A minibinder against a halobacterial HTH domain

The binder covers a surface made of helices and neighbouring loops on an HTH (helix-turn-helix) domain protein from Halobacteria. The patch mixes nonpolar side chains with histidines, an exposed aspartate and a glycine-rich loop. Every structure and outcome here is a computer prediction, and nothing has been measured.

The target sequence is: MSELTRETEREILEILIAESPLGVMEIAKTAERHPITVDQTCARLHEKGYIHSRGRGRYEVTENGVRQI

The starting binder, 94 residues long, is: SREELRREAERLFEEFKREIREESGGRHPEVVKVIIDHFRAVYESAVKNPDVFYARVEVAEEYFIPDLEKRGLHGYAEIVRRFVREMKKAVESA

Predicted complex (target, then binder):
């Protein structure tokens, strides 16, 4: 995993801790990153169990995701 | 059912790939690859996790399609738009 990828994952987790639930476009705006990059990163975080969605494509951080910060 | 969704989603994605390749006519291989790779991920999410799929649909509708239109890639945008519409119907029917 590249340093940039880890940085993006950390940024997204911090944003969601502060402001969840958020969709990808809102996260991308806050992080100032391309929506495709954020989308790919969120899918990875979801697969790892660090974030989950309760509907309508909006993400929240999990307890395990909080531990990564 | 989940299996019915999987078969329909796969059919829609195979048709999508064919349409994108026909639109390209062998040109812009990097653009074609980016489109197919991203929408493969969208299709897989439709089957695997609908909540992730809907997050990806939002990105397709609010970023990917407008970006294709801004680049003058209107034929690709039309194919993508149709694929997203049909995939949403398949997920909602499952």
């Amino acid at each position: 995993m590249s340093e940039l990828t880890r940085e993006t994952e950390r940024e997204i987790l911090e944003i969601l801790i502060a402001e969840s639930p958020l969709g990808v476009m809102e996260i991308a705006k806050t992080a100032e990153r391309h929506p495709i990059t954020v989308d790919q990163t969120c899918a990875r975080l979801h697969e790892k169990g660090y974030i989950h969605s309760r509907g309508r494509g909006r993400y929240e951080v999990t307890e395990n995701g909080v531990r990564q910060i | 059912s989940r299996e019915e969704l999987r078969r329909e989603a796969e059919r829609l994605f195979e048709e999508f790939k064919r349409e994108i390749r026909e639109e390209s006519g062998g040109r812009h291989p990097e653009v074609v690859k980016v489109i197919i790779d991203h929408f493969r991920a969208v299709y897989e999410s439709a089957v695997k996790n609908p909540d992730v799929f809907y997050a990806r649909v939002e990105v397709a509708e609010e970023y990917f399609i407008p970006d294709l239109e801004k680049r003058g890639l209107h034929g690709y945008a039309e194919i993508v738009r149709r694929f997203v519409r049909e995939m949403k119907k398949a997920v909602e029917s499952a």

The binder lays its third helix across this surface. Each step mutates the running best, which at first is the starting design.

Step 1. D51I in the binder, compared with the running best, produces far looser predicted binding. D51, early in helix 3, rests against target S53, and with isoleucine there the binder cannot be placed reliably. A bulky, branched, nonpolar side chain may fit poorly beside this polar loop.

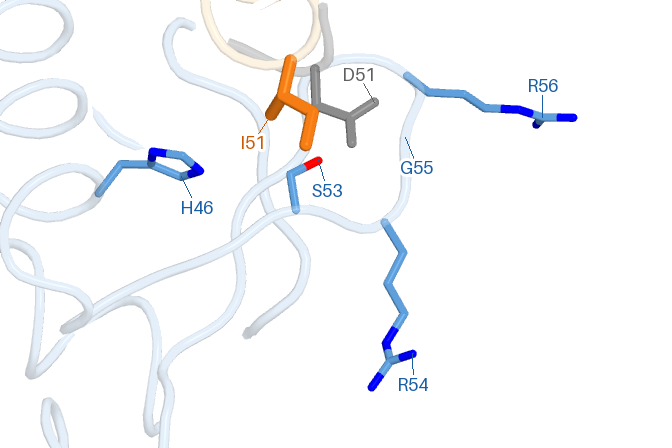
D51I near target S53, G55 and R56, with the old side chain gray, the new one orange and the target's residues blue. Dashes in these pictures mark polar contacts in a single prediction; the text goes by what most predictions agree on, which may be fewer bonds.

Step 2. The predicted affinity conferred by K48R and A55D together trails that of the running best by a wide margin. Binder K48, in helix 2, only grazes target E47, while A55, in helix 3, sits against target G57 and Y59. The variant has no dependable binding mode. Forcing a carboxylate into alanine's small space is the likelier problem, though the two mutations are not separated.

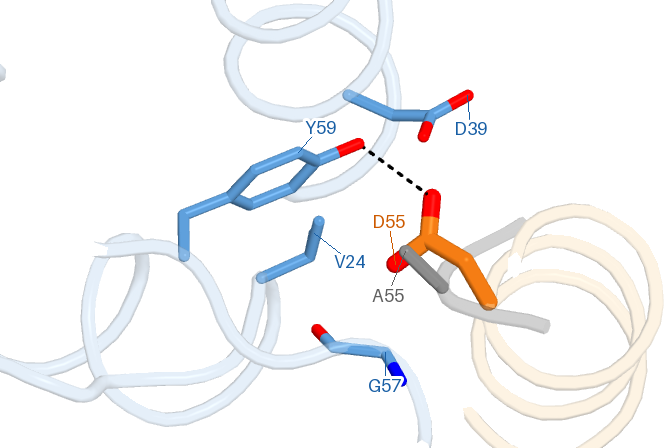
A55D with target V24, D39, G57 and Y59.

Step 3. Think of R56M with E62M as a large predicted downgrade to binding. In helix 3, binder R56 forms a salt bridge with target D39, and E62 brushes target M25. With both methionines, the docking becomes uncertain. Methionine offers D39 no polar partner, which may matter, but the result belongs to the pair.

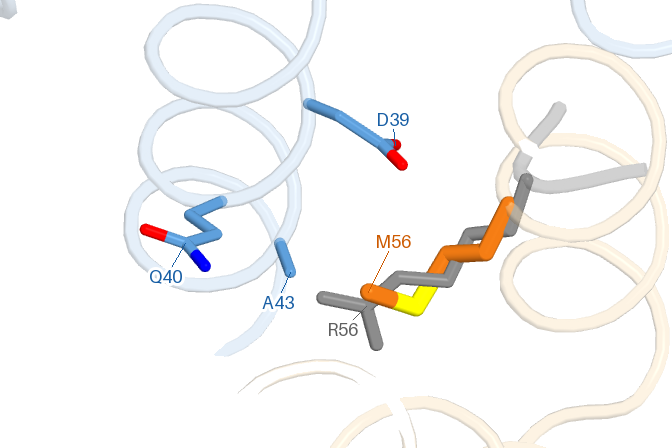
R56M beside target D39, Q40 and A43.

Step 4. The modelled affinity of the K48L and E62R variant, set against the running best, comes out behind. L48 gives up the faint contact with target E47. R62 lies against target M25 and forms a salt bridge with target E26, but binder E58 now also sits close to E26. Repulsion between those glutamates may offset the gain, although K48L could contribute too.

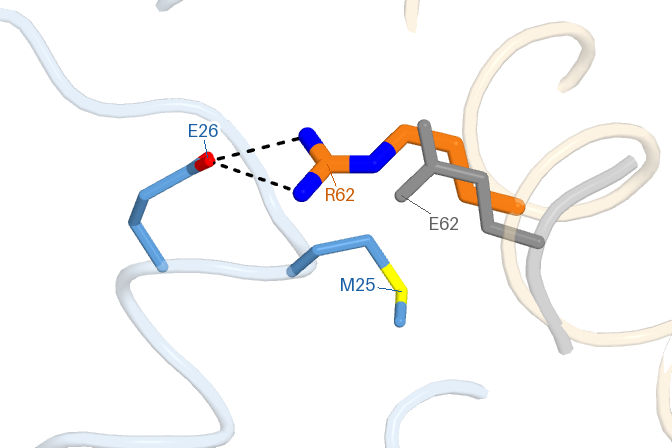
E62R beside target M25 and E26.

Step 5. With R56A, the binder is expected to bind much less tightly. Alanine hardly reaches target D39, so the salt bridge and most of the contact disappear. This single mutation suggests that the interface depends on a partner for that carboxylate.

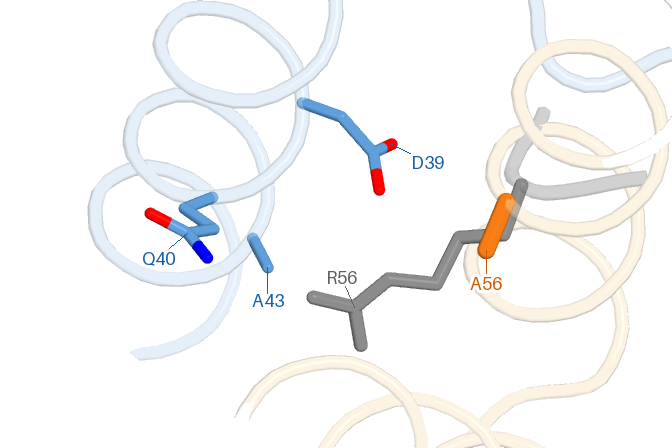
R56A with target D39, Q40 and A43.

Step 6. E62Q, compared with the running best, produces roughly equivalent predicted binding. Glutamine settles more fully against target M25 than glutamate does, to no clear benefit. The negative charge at binder position 62 seems dispensable, but the running best keeps E62.

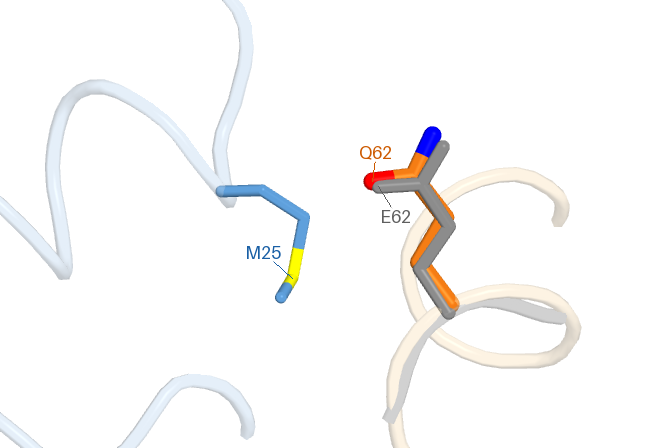
E62Q next to target M25.

Step 7. The computed affinity conferred by V59T trails that of the running best. Binder V59, in helix 3, contacts target V24. Threonine keeps that contact, reaches target P35 and hydrogen-bonds to target D39, while binder V52 gains contact with target A43. The added contacts do not explain the loss. Perhaps stripping water from a hydroxyl beside nonpolar residues costs more than the hydrogen bond repays.

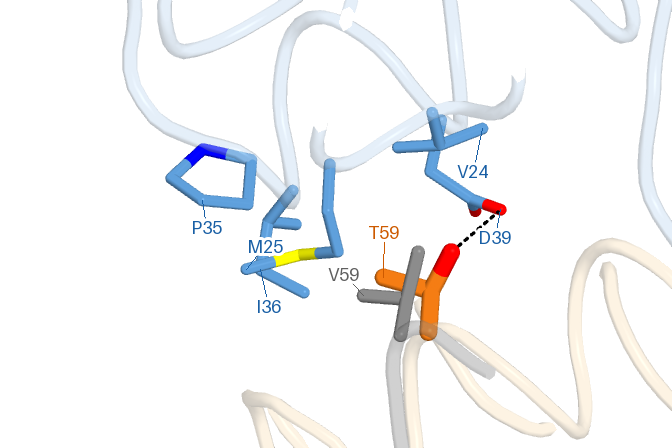
V59T among target V24, P35 and D39.

Step 8. Think of R56E as a severe downgrade to predicted binding. The binder's arginine, paired with target D39, gives way to a second carboxylate, and no convincing complex emerges. Like charges probably repel where opposite charges attracted.

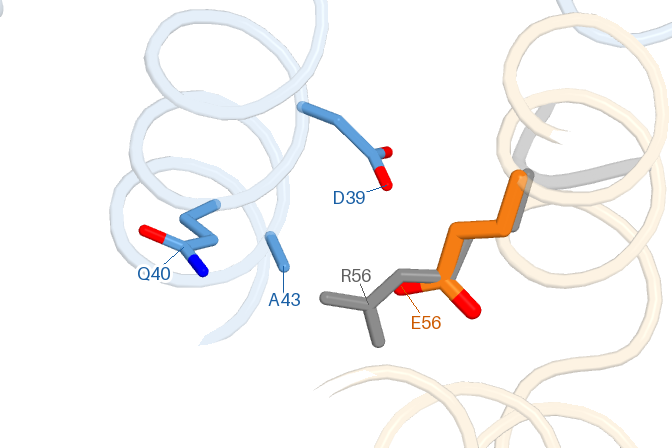
R56E near target D39, Q40 and A43.

Step 9. The predicted affinity of the V59Y variant, set against the running best, comes out far behind. Valine fits against target V24, whereas tyrosine leaves the binder without a settled position. The ring is probably too large. Together with V59T, this points to a site that prefers a compact, nonpolar side chain.

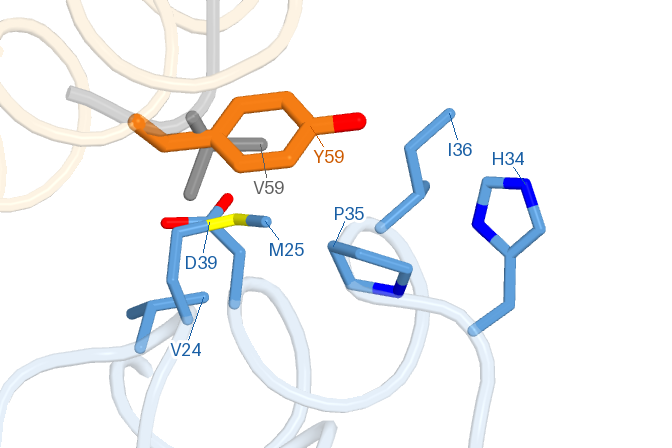
V59Y with target V24, M25, P35 and D39.

Step 10. With R56H, the binder is expected to bind more tightly. Histidine stays against target D39 and replaces the salt bridge with a hydrogen bond. A full positive charge therefore seems unnecessary. Arginine and histidine can both donate a hydrogen bond, unlike the methionine, alanine and glutamate tried here, and the shorter histidine may lose less freedom on binding. R56H joins the running best.

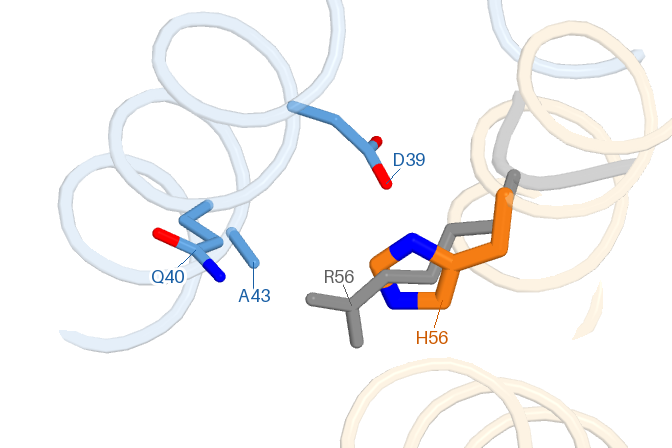
R56H beside target D39, Q40 and A43.

Step 11. N49E with V59R, compared with the running best, produces much looser predicted binding. Binder N49, in the loop before helix 3, hydrogen-bonds to target H46, and V59 now touches target V24 and D39. The variant cannot be docked with any certainty. A long, charged arginine would plausibly misfit the valine's site, but N49E may share the blame.

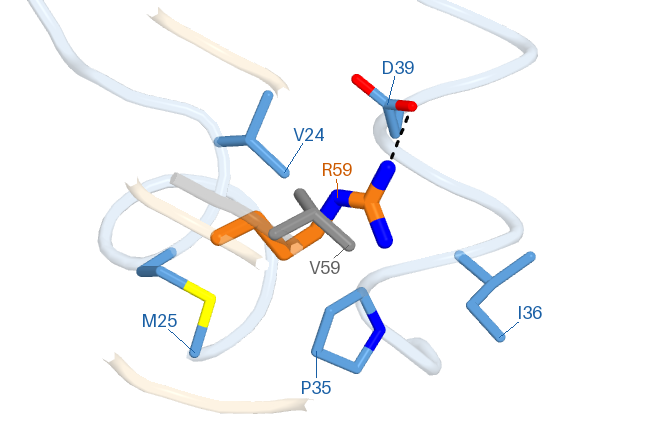
V59R among target V24, P35 and D39.

Step 12. The modelled affinity conferred by N49Y about equals that of the running best. The hydrogen bond to target H46 is lost, and tyrosine leans against that histidine instead. One kind of contact appears to substitute for the other. N49 stays.

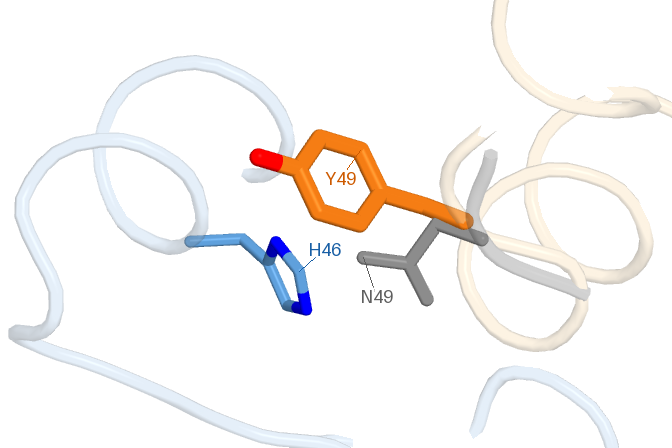
N49Y next to target H46.

Step 13. Think of E58Y with Y63S as a major predicted downgrade to binding. Both lie in helix 3, and position 58 touches target M25 before and after. Binder Y63 spreads over target M25, H34, P35 and I36 and hydrogen-bonds to H34, whereas serine reaches only M25 and P35. Binder Y54 also loses contact with target R56. Removing the broad ring at 63 is a plausible cause, though not an isolated one.

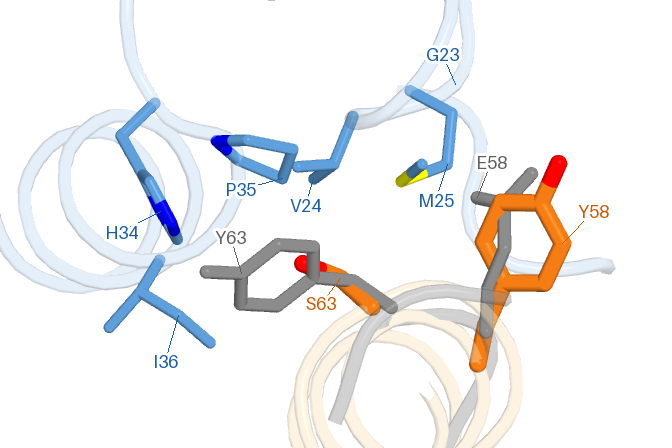
Y63S and E58Y with target M25, H34, P35 and I36.

Step 14. The computed affinity of the V52H variant, set against the running best, comes out a long way behind. Both side chains, early in helix 3, lie against target H46, so the contacts leave the drop unexplained. The larger, more polar ring may simply fit less well.

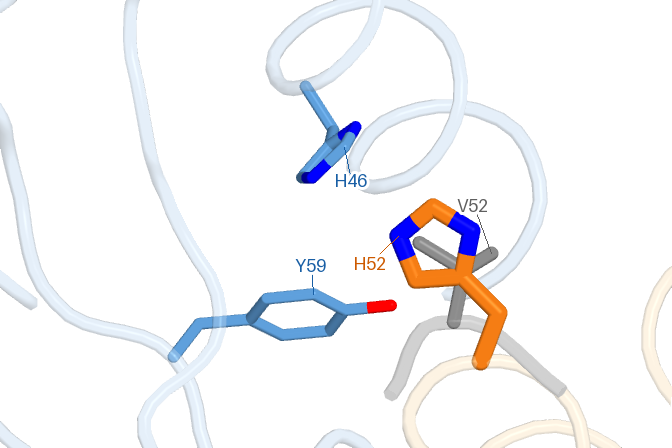
V52H near target H46 and Y59.

Step 15. With A55K and E62H, the binder is expected to bind far less tightly. In the running best, A55 meets target G57 and Y59, and E62 lies against target M25. The variant finds no reliable placement. As in step 2, a larger, charged residue replaces A55, which hints at too little room, but both steps include a second mutation.

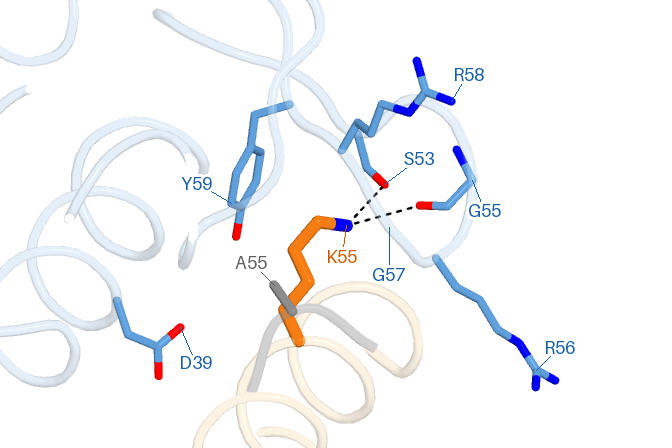
A55K with target D39, G57 and Y59.

Step 16. V31L, compared with the running best, produces tighter predicted binding. Neither valine nor leucine at this helix 2 position makes lasting contact with the target, yet binder E58 gains a hydrogen bond to the backbone of target V24. The effect is presumably indirect, perhaps through a shift in how the binder's helices fit together. V31L is carried forward.

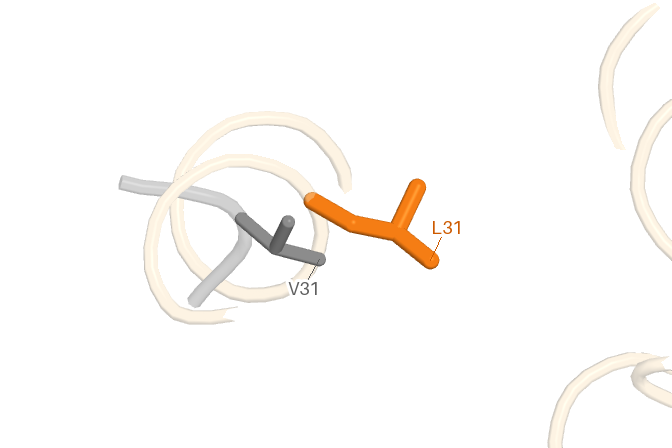
V31L, with no target residue close enough to be drawn.

Step 17. The predicted affinity conferred by D51G and Y76L together exceeds that of the running best. Binder position 51 trades its contact with target S53 for a backbone-to-backbone hydrogen bond with target G57, while binder Y63 loses touch with target M25. Position 76, in helix 4, stays clear of the target. Glycine may let the backbones approach, consistent with the poor showing of isoleucine, but Y76L could also contribute. Both mutations are kept.

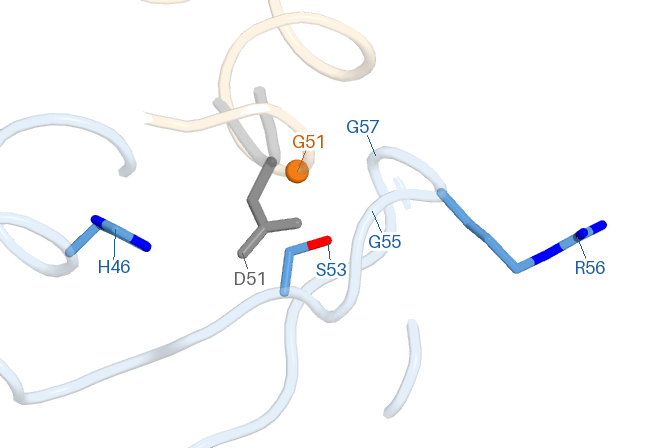
D51G beside target S53, G55, R56 and G57.

Step 18. Think of Y63E as a downgrade to predicted binding. Glutamate still touches target H34, P35 and I36 but loses the hydrogen bond to H34. A salt bridge appears between binder E92 and target R56 without making up the difference. A carboxylate probably covers proline and isoleucine less well than an aromatic ring does. Y63 stays.

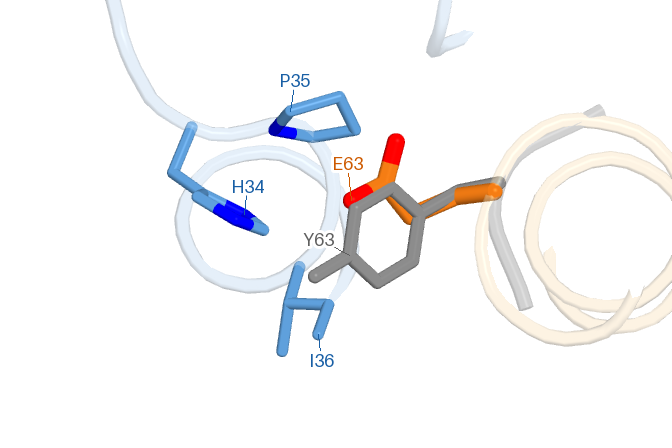
Y63E with target H34, P35 and I36.

The best design overall is the one from step 17, carrying V31L, D51G, R56H and Y76L. Its interface is modelled with confidence, and it is predicted to bind far better than the start.

Its sequence is: SREELRREAERLFEEFKREIREESGGRHPELVKVIIDHFRAVYESAVKNPGVFYAHVEVAEEYFIPDLEKRGLHGLAEIVRRFVREMKKAVESA

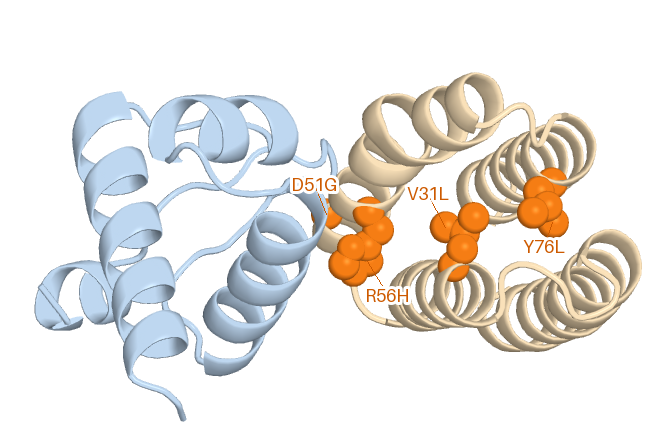
The whole final complex, with the target pale blue, the binder pale orange and the side chains that differ from the start as orange spheres.

For this target, the predictions favor an interface carried by binder helix 3. Position 56 needs a hydrogen-bond donor for target D39, with histidine ahead of arginine. Compact nonpolar residues suit the close contacts: V52 against target H46, V59 against target V24 and D39, and probably A55 against target G57 and Y59. Tyrosine at 63 hydrogen-bonds to target H34 and covers P35 and I36, with binder F64 also meeting I36. Binder G51, favored in combination with L76, bonds to the backbone of target G57. Binder E58 bonds to the backbone of target V24 once L31 is in place away from the interface. Positions 49 and 62 each tolerate a substitution.

The predictions argue against alanine or an acid at 56, isoleucine at 51, histidine at 52, a polar or bulky residue at 59 and glutamate at 63. Less certainly, they also disfavor larger, charged residues at 55. An added hydrogen bond or salt bridge does not by itself ensure better predicted binding, so the side chain should also suit the size and polarity of its site.